User: The target is a DUF4194 domain-containing protein from Dialister, possibly just one domain of it.

Target sequence: MMEKEDITFSTVLIQLLSGIVVKEAAPESWNTILSQQYRINEYMEKIGLLLVIDEDGGYAFLKQKETDELPHLVKKQPLTFKMSLFLALLRNEINEFDGANGDSMLVVKDEEMVARMKPYFPDMSDEVKFADSIRACFKKAVSMKILSPVKDNEFAYEVQPILRRFVDAAWLSEFNRALDKYMEENGISLEDKAEEKEDTHESI

Starting nanobody, numbered sequentially along the chain: QVQLVESGGGLVQVGGSLRLSCVVSGSIFSISNVGWYRQAPGKRREMVADITFLGTTDYAGSVKGRFTISRDNAKKTSYLQMNNVKPEDTGVYYCRLDGFEDYWGQGTQVTVSS

Predicted starting complex, target first:
Amino acid sequence: MMEKEDITFSTVLIQLLSGIVVKEAAPESWNTILSQQYRINEYMEKIGLLLVIDEDGGYAFLKQKETDELPHLVKKQPLTFKMSLFLALLRNEINEFDGANGDSMLVVKDEEMVARMKPYFPDMSDEVKFADSIRACFKKAVSMKILSPVKDNEFAYEVQPILRRFVDAAWLSEFNRALDKYMEENGISLEDKAEEKEDTHESI
Amino acid sequence: QVQLVESGGGLVQVGGSLRLSCVVSGSIFSISNVGWYRQAPGKRREMVADITFLGTTDYAGSVKGRFTISRDNAKKTSYLQMNNVKPEDTGVYYCRLDGFEDYWGQGTQVTVSS
């Protein structure tokens, strides 16, 4: 015999096991997480998971405890280089934006990202195919809750706070090292004077 | 042009070991995730092991603890070390690169005999 509270609790557990719970996308689940966080965490600790809540960013998720004694239940899909570059560039834009625009949400346009990413792929001469591939990155970022489509503008997306969780300083350092090797091996050179000065905050 | 060549397949006895190699003829290797997949006759191609361009590994549950994926960026090569093989490990093993587009090798046959 299950009560409505137990059904709601079970639903939230399943949602957390399936991925990230975002306040704006699932406000009832969010409120349940906040009100029952100790119960949820007590349950998840029994299977080696910890509940992480970022109240300011409006998201919650499960992470593996720092032990290898238990099997991994939450599996991250590996990012491609294309998607990693996409996220790194978004992270750099947030760094510039945060200092001056505390209440505003950063908005990015698909044509802007296509242009920013193009120099890294000189072998991709088919501009339509390339742009479609970058638009696929936007769709994936929406499914990951990192971007939200802007109402009435199919070419613009709001950048969500959870991006900082996906792209931290350690990850950026390792990614930039791999990126530097790739650019050197392929003879890729960006517009150094302008981009170096303007990109110092974006590169980390 | 990017080409992937798997090698090291063959006949191996149950409980034995085999090492597969995937050699890539392109500089894109260093920024690509590498996956090993396998396909038994009449079955779907399934993931066996992954290693990201940053070196993070993941394994299918059926091979975890028995198989080890690695990569050597200087040699543009990925390895799949198969230990304690079982009959269900029989199949064609494919190497996959995933960085901007998918690239697949032609596959190498592994047959586990009792």

All structures and outcomes here reflect a model's predictions, not laboratory measurements.

What does I31L+F53A do to the binder?

Advisor: Computed binding drops sharply, and the candidate cannot be placed reliably. In the starting binder, Ile31 in CDR1 rests against the target's Phe81 and Tyr182, while Phe53 in CDR2 meets its Phe81, Ser84, Phe175 and Ala178. Alanine probably leaves this largely hydrophobic patch unfilled, though either change could contribute.

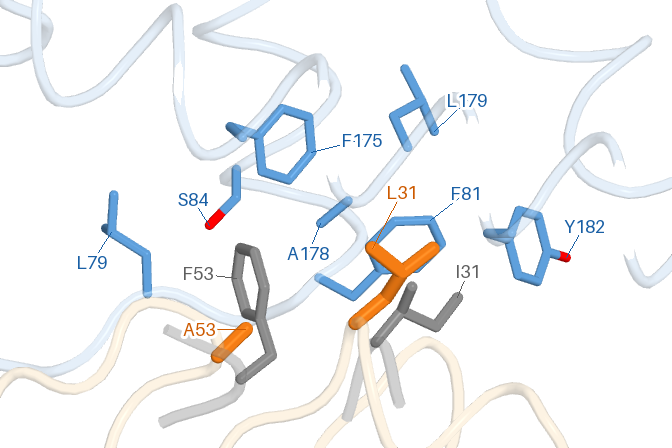
I31L+F53A near target Phe81, Phe175 and Tyr182, with old side chains gray, new ones orange and target residues blue. Only one of the repeated predictions is pictured each time, with dashes for its possible hydrogen bonds; the discussion ignores those that don't recur across predictions.

User: What about I31L+L54F+D58E?

Advisor: Computed binding goes down, with no dependable pose. In the starting CDR2, Leu54 touches target Glu174 and Asp58 forms a salt bridge with target Lys75. Glutamate keeps the charge but reaches farther, and phenylalanine adds a rigid ring, so fit may be the problem.

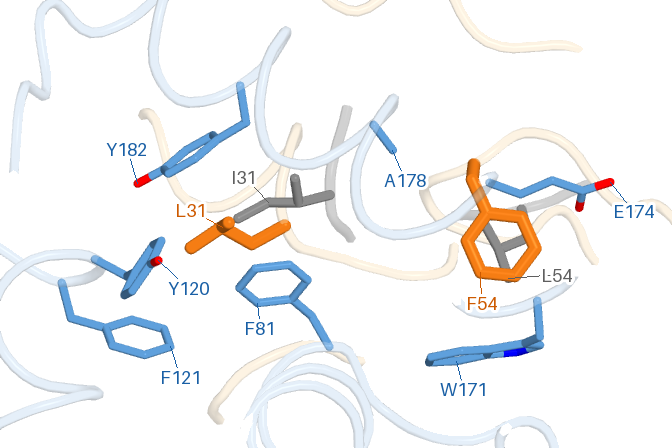
I31L+L54F beside target Phe81, Trp171, Glu174 and Tyr182.

User: And S27T+D50T+D98S?

Advisor: The result is a large fall in computed binding and an uncertain placement. The binder's original Ser27 in CDR1 hydrogen-bonds to target Asn186, while Asp50 in CDR2 and Asp98 in CDR3 only graze target Pro78 and Thr80, respectively. These modest contacts do not explain the size of the loss.

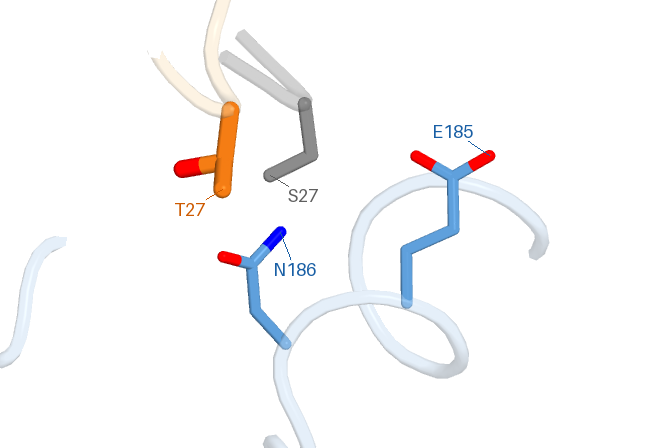
S27T near target Glu185 and Asn186.

User: How does I31L+L54I+G99A fare?

Advisor: It lowers computed binding, and no clear pose emerges. Besides reshaping two hydrophobic contacts, it replaces the binder's Gly99 in CDR3, whose backbone hydrogen-bonds to that of target Phe81 and Lys82. An added methyl group might disturb this close approach.

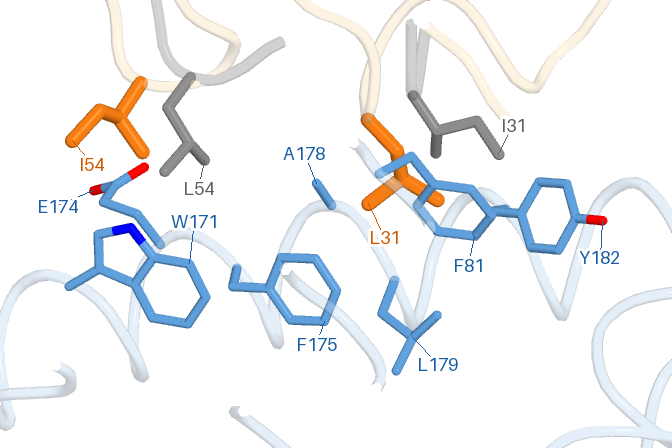
I31L+L54I with target Phe81, Glu174 and Tyr182.

User: What happens with N33V+G99A+F100L?

Advisor: Computed binding falls steeply, without a trustworthy pose. Valine cannot make the side-chain hydrogen bond that Asn33 in CDR1 offers the backbone of target Leu79. In CDR3, alongside the Gly99 change, leucine may underfill the space Phe100 occupies among target Lys82, Phe121, Met124, Phe130 and Ser133.

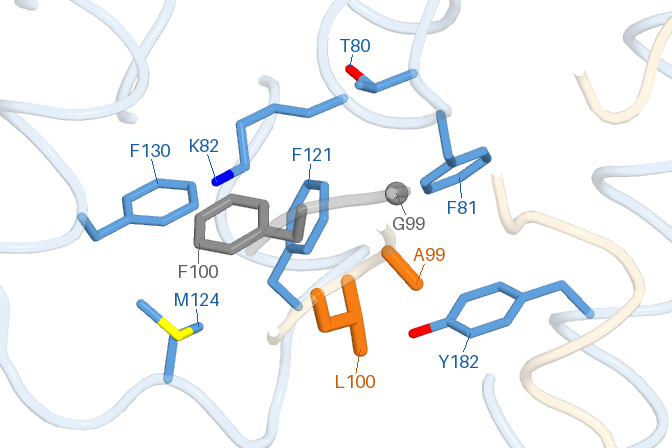
F100L+G99A among target Lys82, Phe121, Met124 and Phe130.

User: What about I31P+D50I+L54M?

Advisor: Computed binding goes up, making this the best design so far. The binder's Pro31 keeps contact with target Phe81 and Tyr182, and Ile50 settles against target Pro78, which aspartate only brushed. Met54 extends beyond target Glu174 to Trp171, Phe175 and Ala178, as might suit a flexible, nonpolar chain lying along a helix.

The pose shifts: binder Asn33 gains target Phe81, and binder Phe53 trades Ser84 for Leu179 and Tyr182. The binder's Ser27 and Ser30 lose hydrogen bonds to target Asn186 and Glu185. Broader hydrophobic contact plausibly outweighs that loss, but no single change can take the credit. All three carry forward.

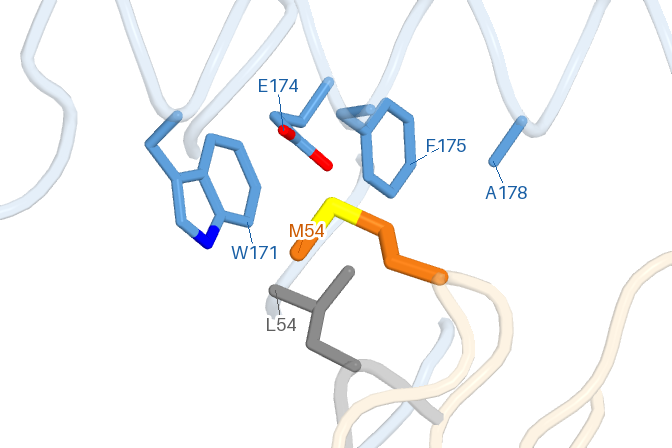
L54M beside target Trp171, Glu174, Phe175 and Ala178.

User: On that design, what does F53E+D98E do?

Advisor: It sends computed binding far down and leaves the placement unresolved. Glu53 brings a charge to the nonpolar target patch that Phe53 covered, which is probably costly. Lengthening the binder's Asp98 may also upset its contacts with target Thr80 and Phe81, including a hydrogen bond to the latter's backbone.

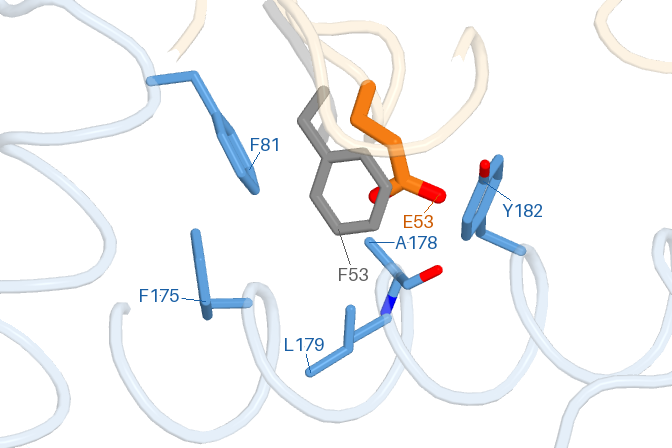
F53E laid onto the earlier design's pose, near target Phe81, Phe175, Leu179 and Tyr182.

User: And P31V+I50T?

Advisor: Computed binding declines relative to the best design so far. The binder's Val31 still meets target Phe81 and Tyr182, but the smaller, more polar Thr50 loses target Pro78. As the pose shifts, binder Asn33 and Phe53 leave target Phe81, and Phe53 also leaves Leu179. The replaced residues may help position these neighbors.

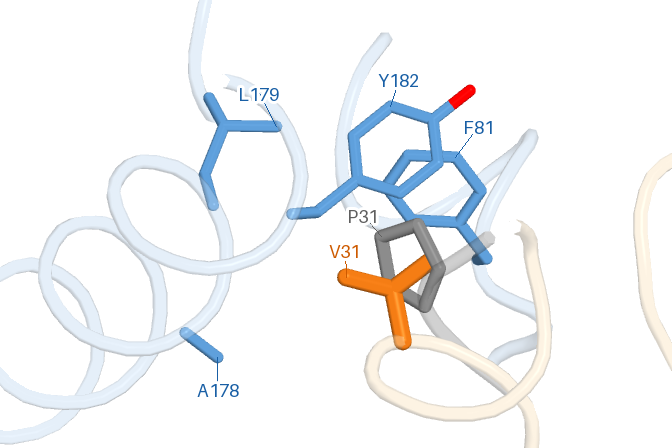
P31V near target Phe81 and Tyr182, with the old binder laid onto the new pose.

User: How about P31S+F53V?

Advisor: A large drop in computed binding follows, with no reliable pose. The binder's Pro31 and Phe53 both lie against target Phe81 and Tyr182. A small polar serine and a short valine probably cover those rings poorly.

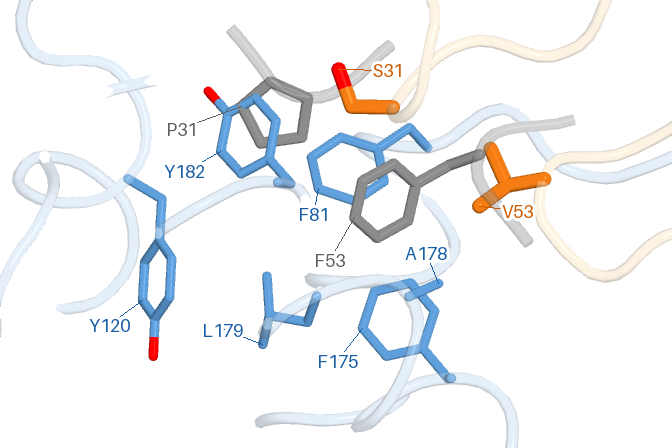
F53V+P31S near target Phe81, Phe175 and Tyr182.

User: What comes of S30T+F53M+F100Y?

Advisor: Computed binding goes down heavily, and the pose is uncertain. The binder's Ser30 only skims target Asp123 and Tyr182, so the other changes are likelier causes. Met53 lacks phenylalanine's flat face, while Tyr100 adds a hydroxyl where Phe100 nestles among target Phe121, Met124, Phe130 and Ile134.

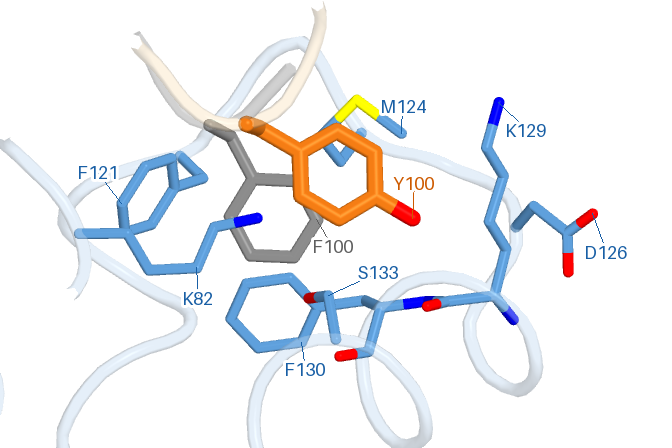
F100Y among target Lys82, Phe121, Met124 and Phe130.

User: What about N33D+G99A?

Advisor: Computed binding falls a long way. The binder's Asp33 exchanges asparagine's packing against target Phe81 for contact with Thr80 and a hydrogen bond to the Phe81 backbone. Its Ala99 grazes only target Lys82, whereas glycine also brushed Phe81 and Phe121. Binder Thr52 and Asp58 gain target Pro78, but Met54 loses target Trp171, and Asp98 loses Thr80 and its own bond to Phe81. The two aspartates may be competing for that backbone.

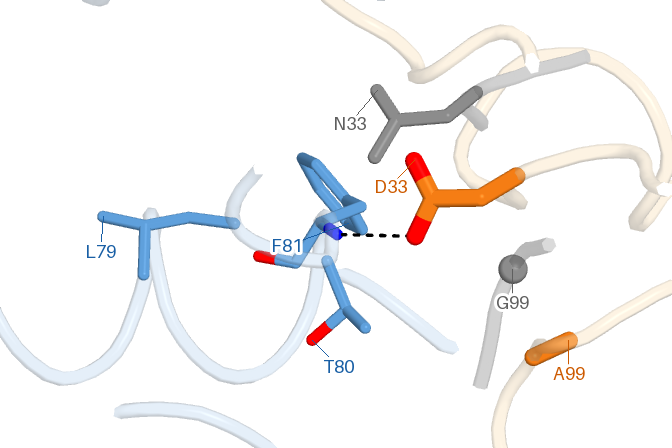
N33D+G99A beside target Leu79, Thr80 and Phe81.

User: And N33G+F53V+G99V?

Advisor: This cuts computed binding sharply. The binder's Gly33 makes no lasting contact, and Val53 keeps target Phe81 but gives up Phe175, Ala178, Leu179 and Tyr182. Binder Val99 only brushes the target, while Asp98 stops packing against target Phe81. Valine at 53 appears too short to span the patch.

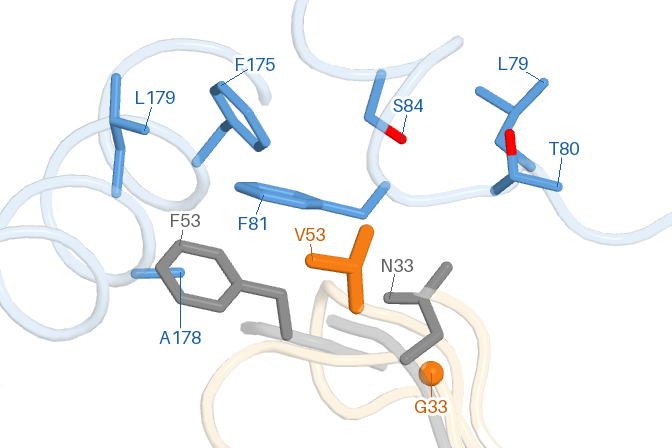
F53V+N33G near target Leu79, Phe81, Phe175 and Leu179.

User: What does S30I+M54V+G99H do?

Advisor: Computed binding ends up far lower. The binder's Ile30 gains target Ala178 and Lys181, and His99 reaches target Phe81, Phe121 and Tyr182, hydrogen-bonding to the last. In the shifted pose, binder Ser27 and Lys76 also engage the target around Glu185. However, binder Val54 retains only target Glu174, Asn33 loses target Phe81, and Phe53 loses Phe81 and Leu179. The new contacts seem a poor substitute for that hydrophobic fit.

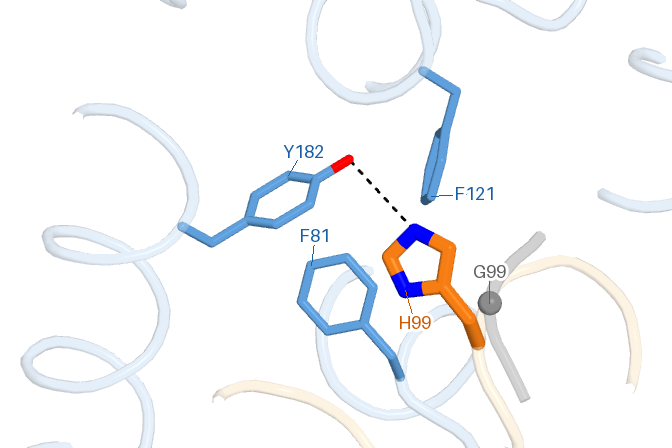
G99H beside target Phe81, Phe121 and Tyr182.

User: How does F29S+P31V+D98F turn out?

Advisor: Computed binding goes down by a wide margin. The binder's Ser29 loses the backbone hydrogen bond Phe29 made to target Tyr182, although Val31 still touches that ring and Phe81. Binder Phe98 meets target Pro78 instead of Thr80 and Phe81, and lacks aspartate's hydrogen-bonding side chain. The pose moves, bringing binder Phe100 to target Phe81 and Tyr182 but pulling Phe53 off Leu179 and Tyr182. The lost hydrogen bonds may have helped hold the loops in place.

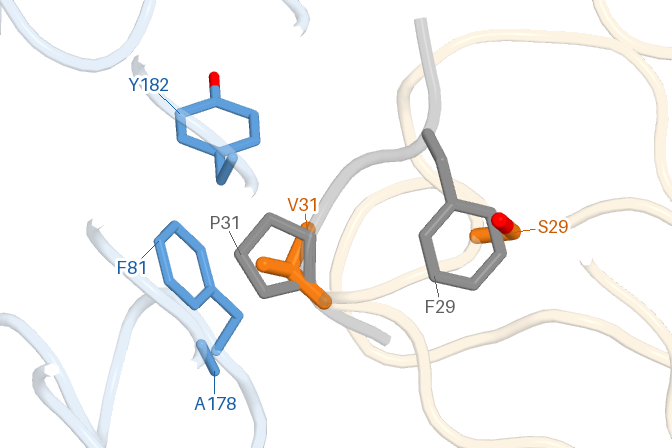
P31V+F29S near target Phe81 and Tyr182, with the old binder laid onto the new pose.

User: What about S30V+G99D+F100V?

Advisor: The loss in computed binding is large. The binder's Val30 gains target Glu185, but Asp99 only skims target Thr80, and Val100 merely brushes Lys82, leaving the pocket around target Phe121 and Phe130. Binder Phe53 also slides off target Leu179 and Tyr182. Emptying that pocket is a plausible cause, though it is not isolated.

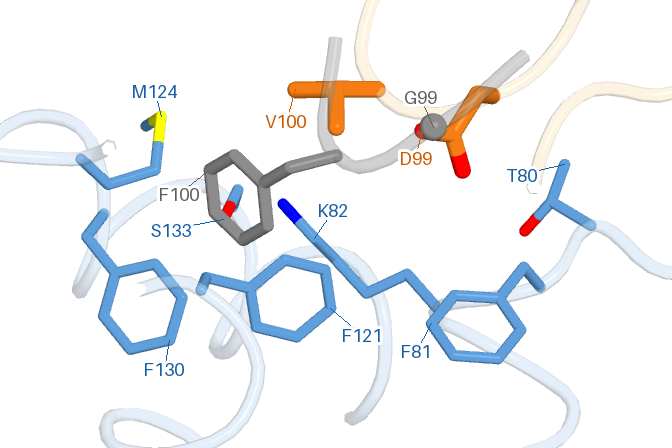
F100V+G99D near target Thr80, Lys82, Phe121 and Phe130.

User: And P31I+S32G?

Advisor: Computed binding goes down. The binder's restored Ile31 meets target Phe81 and Tyr182, while Gly32 loses serine's faint touch on Phe81. The pose drifts toward the starting arrangement: binder Ser27 regains target Asn186, and Phe53 returns to Ser84 at the expense of Leu179 and Tyr182. Proline's rigidity may favor the better seating, though glycine's flexibility could also explain the drift.

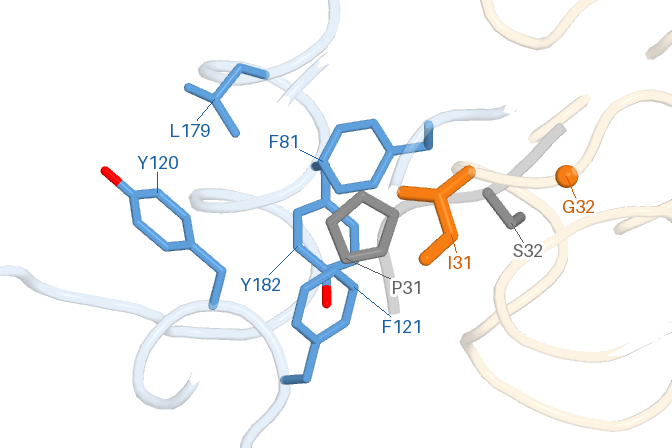
P31I+S32G beside target Phe81, Phe121 and Tyr182.

User: What happens with F29W+P31F?

Advisor: Computed binding drops steeply. The binder's Trp29 loses the backbone hydrogen bond to target Tyr182, while Phe31 still contacts Phe81 and Tyr182. Binder Ser30 gains a hydrogen bond to target Glu185, but the shifted pose takes Asn33 off target Phe81 and Phe53 off Leu179 and Tyr182. Extra aromatic bulk in CDR1 seems to displace its neighbors.

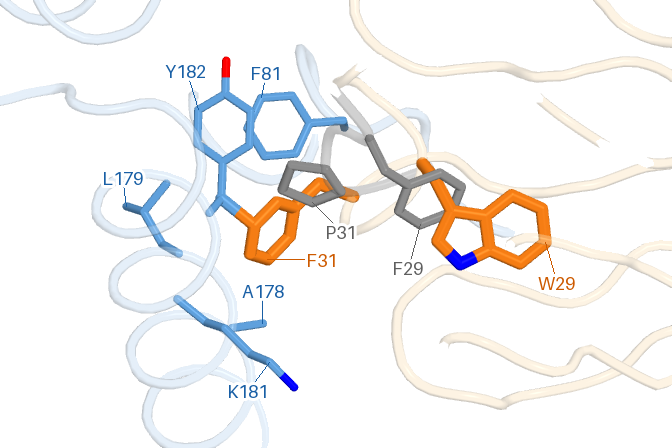
P31F+F29W near target Phe81 and Tyr182, with the old binder laid onto the new pose.

User: How about S30P+E101I?

Advisor: Computed binding rises, and this becomes the best design so far. Where serine only grazed the target, the binder's Pro30 makes a backbone hydrogen bond to target Tyr182, and Pro31 gains target Phe121. In CDR3, Ile101 gives up glutamate's salt bridge with target Lys129 and only brushes Met124, while Asp98 loses its packing against target Phe81. Adjacent prolines may stiffen CDR1 in a useful shape, but the effects of the two changes cannot be separated.

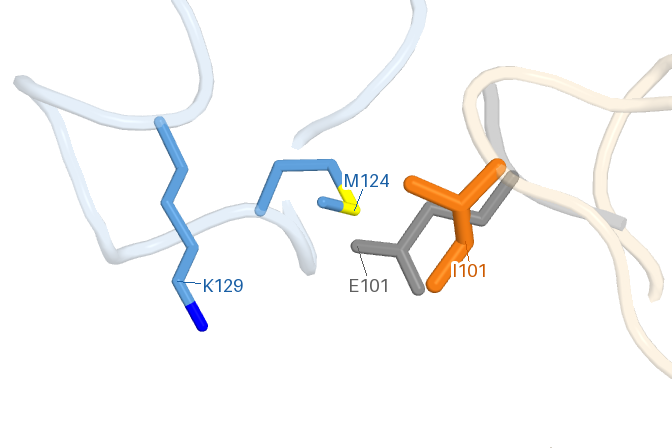
E101I beside target Met124 and Lys129.

User: Which design is best overall, and what does this target want?

Advisor: The best carries S30P+I31P+D50I+L54M+E101I. Its computed binding is far above the start, with moderate confidence in the predicted interface.

Final sequence: QVQLVESGGGLVQVGGSLRLSCVVSGSIFPPSNVGWYRQAPGKRREMVAIITFMGTTDYAGSVKGRFTISRDNAKKTSYLQMNNVKPEDTGVYYCRLDGFIDYWGQGTQVTVSS

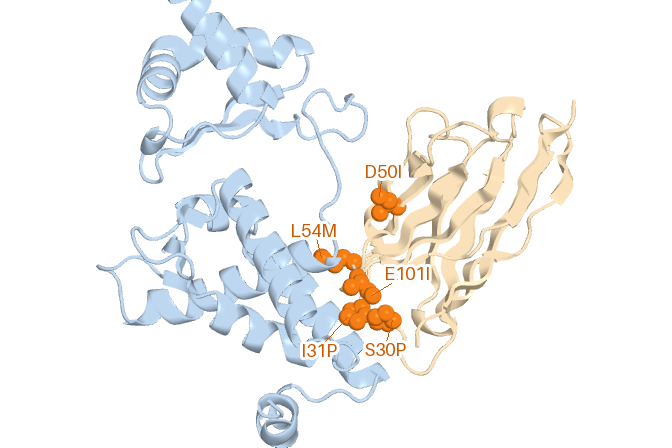
The whole final complex, with the target pale blue, the binder pale orange and side chains that differ from the start as orange spheres.

The predictions favor phenylalanine at two binder positions: Phe53 against target Phe81, Phe175, Ala178, Leu179 and Tyr182, and Phe100 among target Lys82, Phe121, Met124, Phe130, Ser133 and Ile134. They also favor a flexible, nonpolar Met54 along target Trp171, Glu174 and Phe175. In CDR1 they prefer compact, rigid prolines, with Pro31 against the target's aromatic rings and the backbones of Phe29 and Pro30 bonding to target Tyr182.

The binder's short polar Asn33 and Asp98 hydrogen-bond to the target backbone at Leu79 and Phe81, respectively, and Gly99 seems best left small. Binder Ile50 and Ile101 arrive in improved candidates, but neither is a main contact in the final model.

The predictions disfavor replacing Phe53 or Phe100, whether with smaller, charged or similar side chains, as well as swapping out Pro31 or gaining peripheral contacts at the cost of the hydrophobic center. Every candidate combines changes, so these preferences for individual positions remain inferences.